# Shaping a nanobody against an SLH domain-containing protein

A helix-borne tyrosine marks the binding site on this target, an SLH domain-containing protein from Bacillota. It offers the starting nanobody both a nonpolar surface and a hydrogen bond, while a nearby target loop mixes hydrophobic and acidic side chains.

Target sequence: MTRLEIAKLLAYIANEMGMNISEFEIVNYNDIEQVAENEKPYIYIAADKGFIKGDGLNFKPFDYCTYQEAYIILYRFYNSL

Starting nanobody: QVQLQESGGGLVQAGGSLRLSCAASGSIFRNNPMGWYRQAPGKEREFVAAISSRGRTRYADSVKGRFTISRDNAKNTVYLQMNSLKPEDTAVYYCAVLFFVGEVQYYWGQGTQVTVSS

All structures and binding outcomes here are computed, and none comes from an experiment. Residues are numbered sequentially along each chain, without an antibody numbering scheme. Every substitution is in the binder, within its loops CDR1, CDR2 and CDR3. Each mutant is built from and compared with the current lead, the best design so far.

## CDR3 and the surface around target Tyr42

The binder's Val104 rests against target Pro41 and Tyr42, and its backbone hydrogen-bonds to Tyr42. What does V104E do?

The mutant is predicted to bind more weakly and is set aside. It has no reliable modelled placement, but a likely cause is the cost of pulling a carboxylate out of water and onto a largely nonpolar patch.

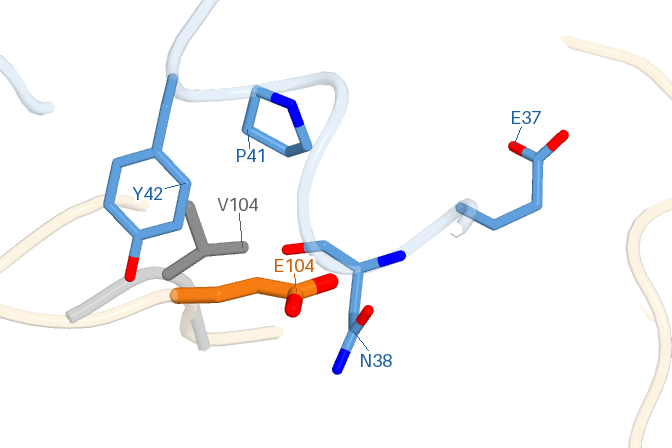
V104E is shown near target Glu37, Asn38, Pro41 and Tyr42, with the old side chain gray, the new one orange and target residues blue. Each close-up shows one of several predicted models, with close polar atoms joined by dashes; the text goes by what most predictions agree on, which may be fewer bonds.

Binder Asn32 hydrogen-bonds to the backbone of target Ser22. Binder Phe100 sits among target Ala11, Asn15, Ile21 and Tyr42, its backbone bonding to Ser22. How do N32Y and F100Y fare together?

They are predicted to impair binding, so the starting design stays. The mutant's position on the target is uncertain, and the loss cannot be assigned to either tyrosine alone.

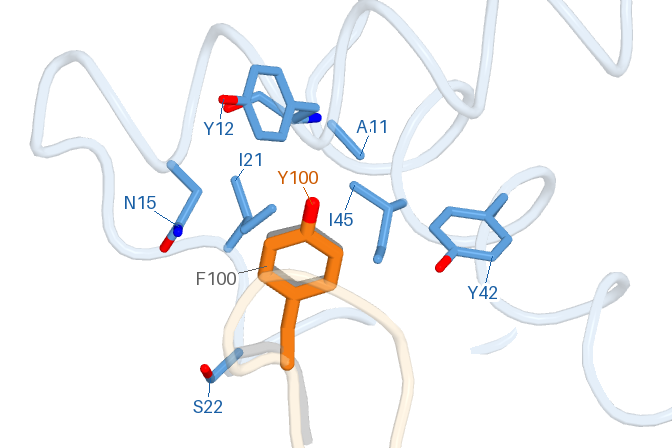
F100Y is shown among target residues including Ala11, Asn15, Ile21 and Ser22.

## CDR1 and CDR2 near target Ile26

Binder Arg58 forms a salt bridge with target Glu37 and a hydrogen bond with Tyr44, but lies near the target's positive Lys40. What follows from R58L?

Predicted binding is about the same, and arginine is retained. Leucine gives up the polar contacts and leans on target Ile26. That packing, with relief from charge repulsion, may offset what is lost.

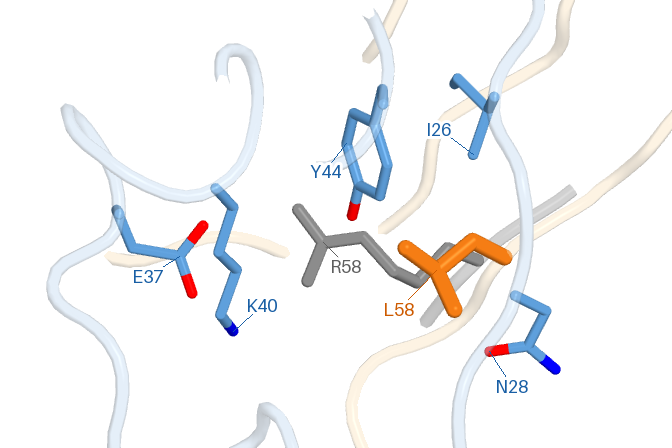
R58L is shown with target Ile26, Asn28, Glu37, Lys40 and Tyr44.

In CDR1, Pro33 lies against target Phe24 and Ile26. What is the effect of P33I?

This mutant is predicted to bind more tightly and becomes the current lead. Isoleucine keeps the same partners, while binder Arg56 now meets target Ile26 and binder Leu98 meets target Phe24. Binder Asn32 and Ser53 lose their hydrogen bonds to the target, and Ser52 its packing against target Glu25. A better hydrophobic fit plausibly outweighs those losses.

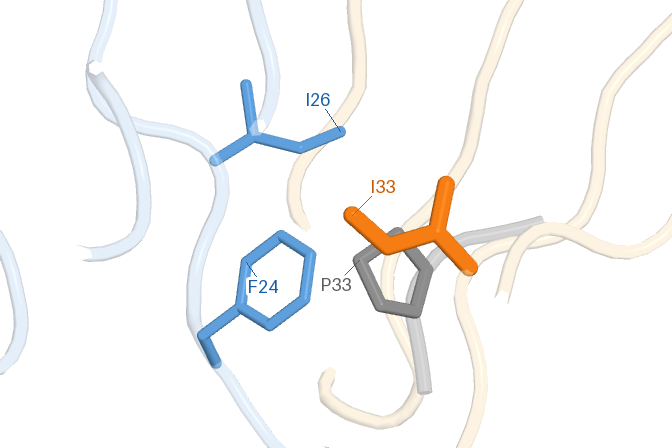
P33I is shown beside target Phe24 and Ile26.

## The centres and edges of CDR3 and CDR2

In the current lead, Phe100 contacts target Ala11, Asn15, Ile21, Tyr42 and Ile45. Binder Gly102 grazes target Tyr12 and Asn15, and Val104 still holds target Pro41 and Tyr42. What happens with F100W, G102L and V104T?

The result is a large predicted loss, with no dependable bound structure. Tryptophan may crowd its site, leucine may restrict the loop, and threonine adds polarity to a nonpolar contact, but these effects cannot be separated.

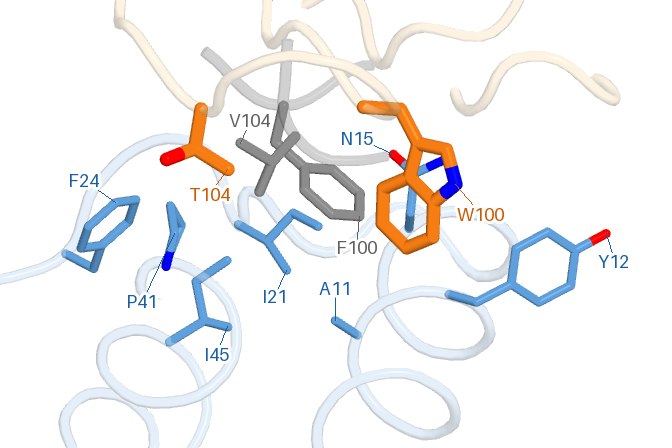
F100W and V104T are shown with target residues including Ala11, Ile21, Phe24 and Pro41.

Binder Thr57 now only brushes target Asn28. Does T57R change anything?

Predicted binding holds level, and the substitution is not kept. Arginine stays just as marginal to target Asn28, which suggests that its length and charge find no partner here.

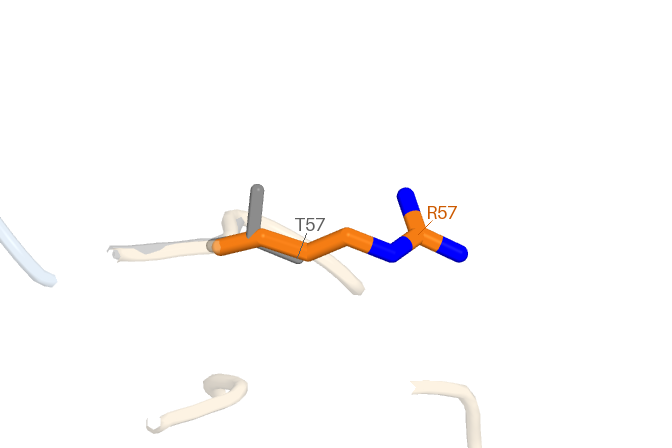
T57R is shown with no target residue close enough to draw.

Binder Ala50 has only glancing contact with target Ile26, while binder Ser52 sits against that residue and hydrogen-bonds to target Glu25. What comes of A50F with S52M?

The pair is predicted to impair binding severely, and the mutant cannot be placed with confidence. Both side chains grow, and methionine lacks serine's hydroxyl, so crowding or a lost hydrogen bond could be responsible.

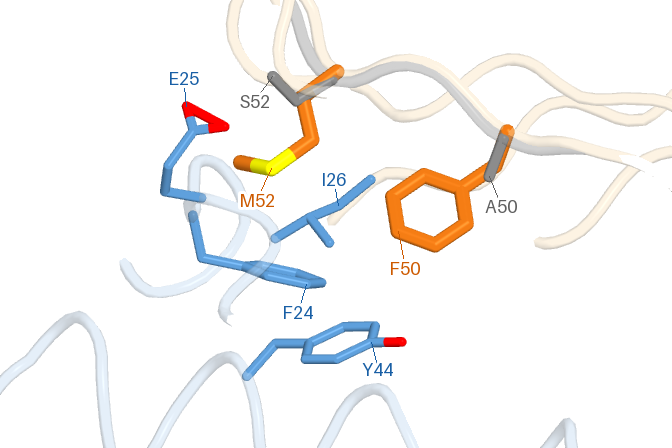
A50F and S52M are laid onto the earlier design's pose, beside target Phe24, Glu25, Ile26 and Tyr44.

Binder Phe100 occupies the pocket around target Ala11, Ile21 and Tyr42, with binder Gly102 skimming target Tyr12 and Asn15. How does F100W do alongside G102P?

Weaker binding is predicted, and the current lead stands. No trustworthy contacts are available to explain it. The larger ring may fit poorly, or proline may forbid a backbone shape that glycine allows.

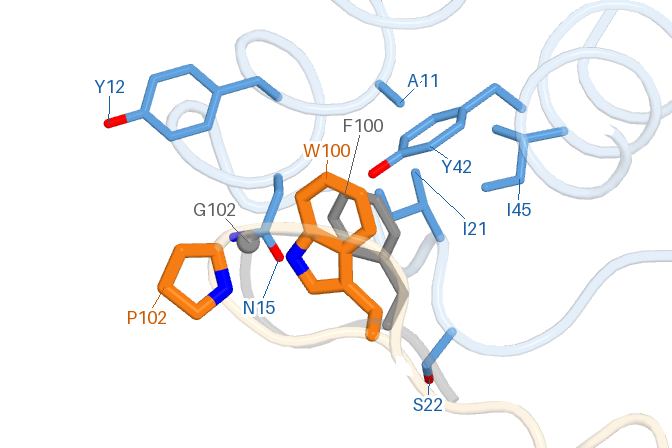
F100W and G102P are shown with target residues including Tyr12, Asn15, Ile21 and Tyr42.

What if G102L, at that light contact with target Tyr12 and Asn15, is paired with V104P, which replaces the valine against target Pro41 and Tyr42?

The mutant is predicted to bind far more weakly, and its placement is unresolved. Proline constrains the backbone and lacks an amide hydrogen, so it could disrupt the bond to target Tyr42, though leucine may contribute too.

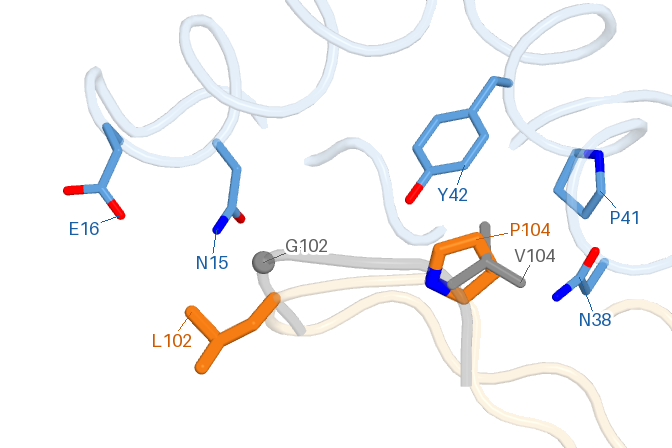
G102L and V104P are shown near target Asn15, Glu16, Asn38, Pro41 and Tyr42.

Binder Thr57 hardly reaches target Asn28, whereas binder Phe100 nestles among target Ala11, Asn15, Ile21, Tyr42 and Ile45. What do T57L and F100H bring?

They bring a large predicted loss and no convincing bound arrangement. Since position 57 tolerates arginine, the smaller, more polar histidine is the likelier cause, although this pair does not isolate it.

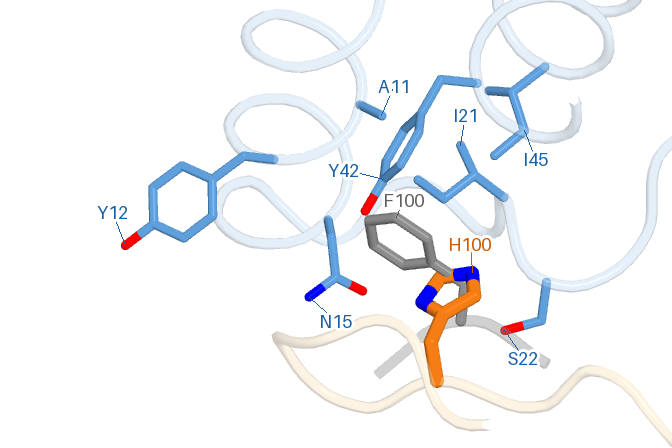
F100H is laid onto the earlier design's pose, among target residues including Ala11, Ile21, Tyr42 and Ile45.

Binder Gly102 sits at the fringe of target Tyr12 and Asn15. What does G102E do alone?

It leaves predicted binding essentially unchanged, and glycine stays. Glutamate lies against target Tyr12 but approaches the target's negative Glu16, so packing and repulsion may cancel. Position 102 evidently has room for a side chain.

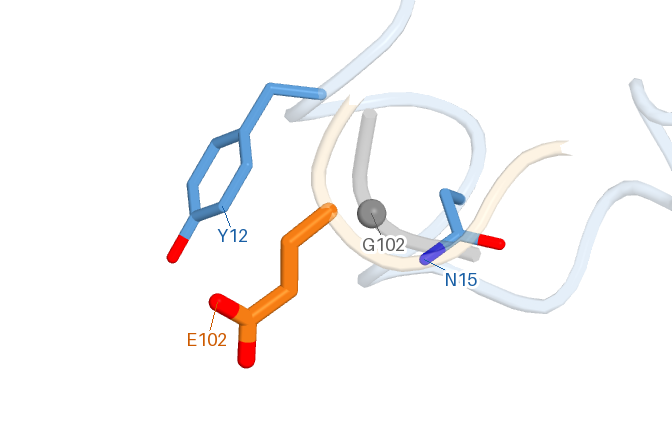
G102E is shown beside target Tyr12 and Asn15.

With Ile33 in the binder, Val104 retains its contact with target Pro41 and Tyr42, including the backbone hydrogen bond. How does V104E fare in this setting?

It is predicted to impair binding greatly, again without a reliable structure. Losses from the same single substitution in two backgrounds support the inference that this patch disfavors a negative charge.

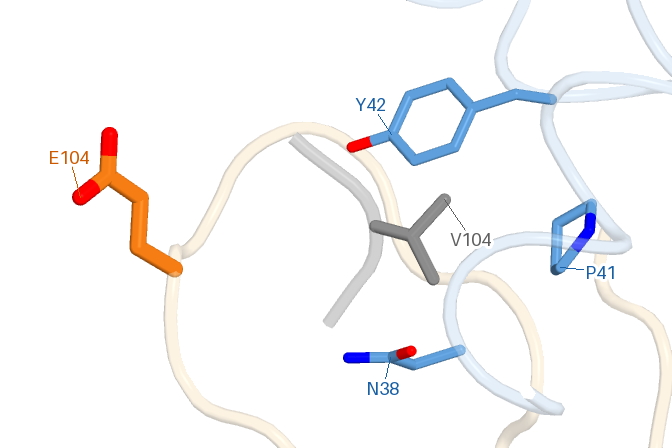
V104E is laid onto the earlier design's pose, near target Asn38, Pro41 and Tyr42.

## The target's acidic loop and the neighboring Pro41 patch

Binder Arg56 lies along target Glu25 and Ile26, and binder Leu98 touches target Phe24 and Pro41. What results from R56N and L98I?

The result is a predicted gain, and both enter the current lead. Asn56 only grazes the old partners, and Ile98 keeps just target Pro41. Elsewhere, binder Asn32 regains its bond to the target's Ser22 backbone, and binder Arg58 settles against target Lys40. Thinner contacts at the substituted positions do not explain the gain, which may reflect a small shift in seating.

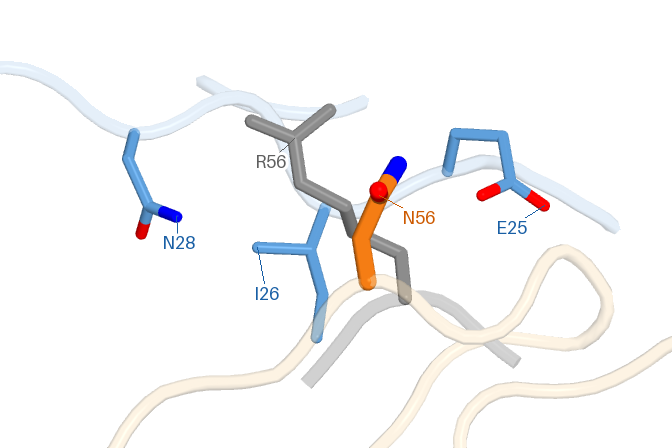
R56N is shown with target Glu25, Ile26 and Asn28.

V104I adds one carbon to the binder valine that meets target Pro41 and Tyr42. Does it matter?

Binding is predicted to stay much the same, so valine remains. Isoleucine preserves the contacts and backbone bond and also reaches target Phe24, while binder Asn32 loses its bond to target Ser22. Similar branched, nonpolar chemistry probably explains the tolerance.

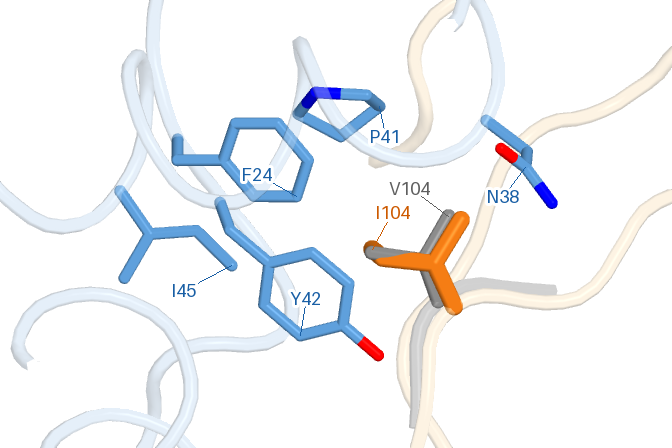
V104I is shown among target Phe24, Asn38, Pro41, Tyr42 and Ile45.

Binder Asn31 touches target Glu23, and binder Ser52 bonds to target Glu25 while contacting Ile26. Binder Tyr106 hydrogen-bonds to the target's Glu37 backbone and rests on Asn38. What do N31F, S52A and Y106K do together?

Far weaker binding is predicted, and the mutant is dropped. Its contacts cannot be read reliably. Removing the serine and tyrosine hydroxyls could cost hydrogen bonds, but no single substitution can be blamed.

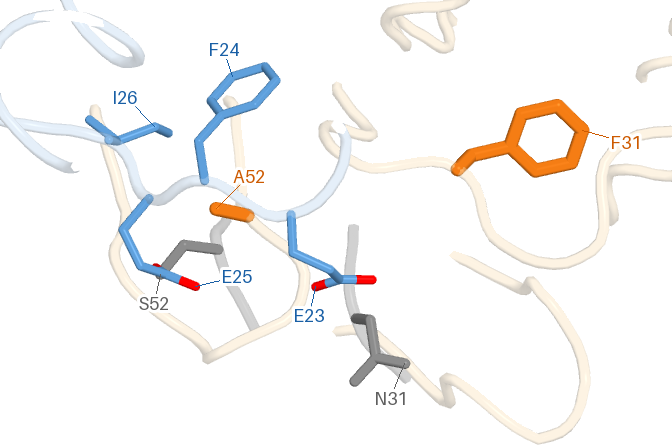
N31F and S52A are shown along target Glu23, Phe24, Glu25 and Ile26.

Binder Asn31 meets target Glu23, binder Arg54 forms a salt bridge with target Glu25, and binder Asn56 skirts target Glu25 and Ile26. How do N31R, R54S and N56S fare?

The mutant is predicted to bind more tightly and takes over as the current lead. Arg31 contacts target Glu23, Ser54 hydrogen-bonds to target Glu25, and Ser56 stays peripheral. Binder Phe100 trades target Ile45 for Tyr12 and regains its backbone bond to Ser22, while the binder loses the Asn32 bond and Arg58's packing against target Lys40. A short hydroxyl may serve target Glu25 as well as a flexible arginine does, but the credit belongs to the set.

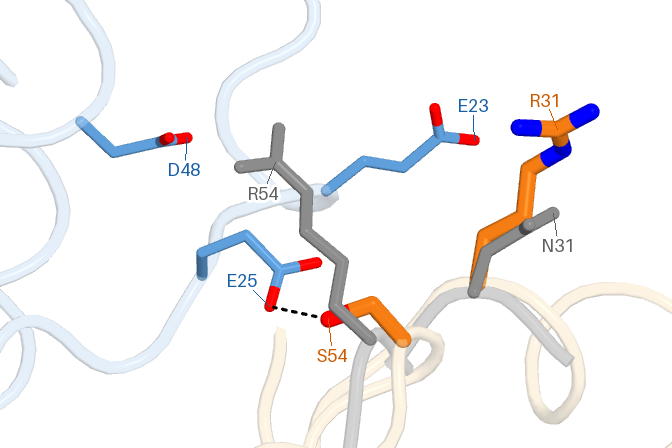
N31R and R54S are shown with target Glu23, Glu25 and Asp48.

## The aromatic side chains of CDR3

Binder Phe100 now contacts target Ala11, Tyr12, Asn15, Ile21 and Tyr42, with its backbone bonded to Ser22. What does F100Y do alone?

It is predicted to improve binding and is carried forward. Tyrosine keeps most of the ring contacts and the Ser22 bond, and adds a hydrogen bond to the target's Tyr12 backbone, the likely source of the gain. The earlier loss with this substitution may therefore reflect N32Y or the different background.

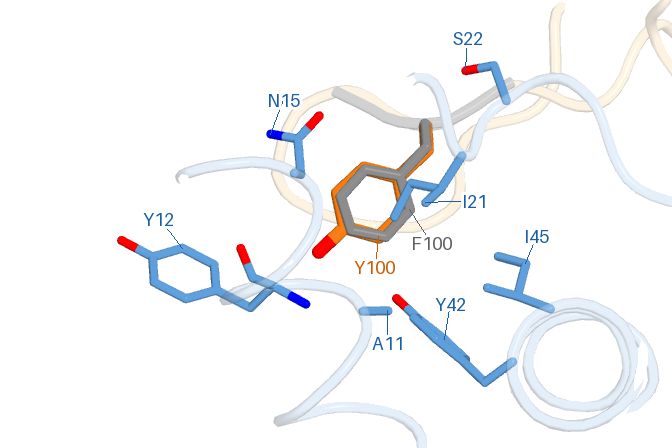
F100Y is shown with target residues including Ala11, Tyr12, Asn15 and Tyr42.

Binder Ser56 lies at the edge of target Glu25 and Ile26, while binder Tyr100 fills its pocket and bonds to target Tyr12 and Ser22. What follows from S56F with Y100F?

A large predicted loss follows, and neither is kept. Phe100 lacks both bonds, although it touches target Ile45 and binder Asn32 bonds to target Ser22 again. Phe56 makes little contact. Undoing the tyrosine probably explains some of the loss, but the share due to S56F is unknown.

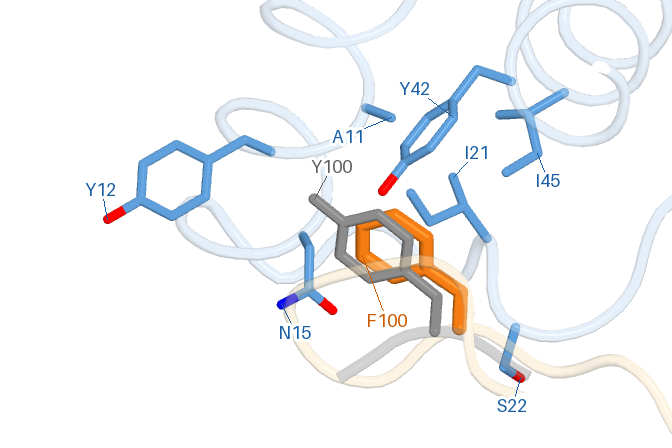
Y100F is shown with target residues including Tyr12, Ser22, Tyr42 and Ile45.

Binder Tyr106 hydrogen-bonds to the backbone of target Glu37 and leans on Asn38. What is the effect of Y106V?

This mutant is predicted to bind much more weakly and is rejected. Valine makes no lasting contact with the target, and binder Tyr100 loses its backbone bond to target Ser22. Tyrosine's reach and hydroxyl may thus help seat the rest of CDR3.

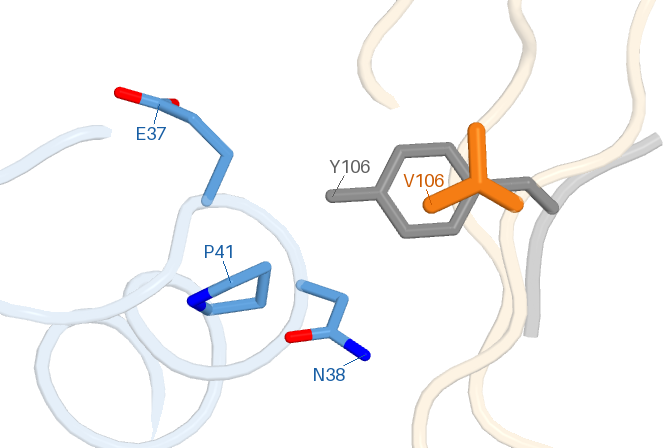
Y106V is shown near target Glu37, Asn38 and Pro41.

## The whole interface

The best design overall carries N31R, P33I, R54S, R56S, L98I and F100Y. It is predicted to bind far more tightly than the starting nanobody, with moderate confidence in the modelled interface.

Final sequence: QVQLQESGGGLVQAGGSLRLSCAASGSIFRRNIMGWYRQAPGKEREFVAAISSSGSTRYADSVKGRFTISRDNAKNTVYLQMNSLKPEDTAVYYCAVIFYVGEVQYYWGQGTQVTVSS

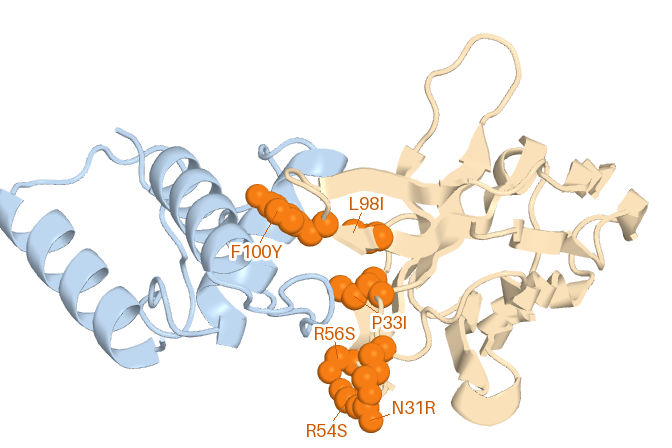
The final complex is shown with the target pale blue, the binder pale orange and side chains that differ from the start as orange spheres.

The predictions favor a binder anchored through CDR3. Tyr100 supplies a ring for the pocket and a bond to the target's Tyr12 backbone. Position 104 suits valine or isoleucine against target Pro41 and Tyr42, and Tyr106 reaches the target's Glu37 backbone.

Along the target loop, they favor hydrophobic Ile33 against target Phe24 and Ile26. Serines at binder positions 52 and 54 facing target Glu25, with Arg31 and Ile98 beside target Glu23 and Pro41, also fit, although that evidence comes from combined substitutions. Binder positions 57, 58 and 102 each tolerate a very different side chain without predicted benefit.

The predictions argue most directly against glutamate at 104 and valine at 106. Less certainly, because these come only in combinations, they disfavor tryptophan or histidine at 100, proline at 102 or 104, and bulky side chains at 32, 50, 52 and 56.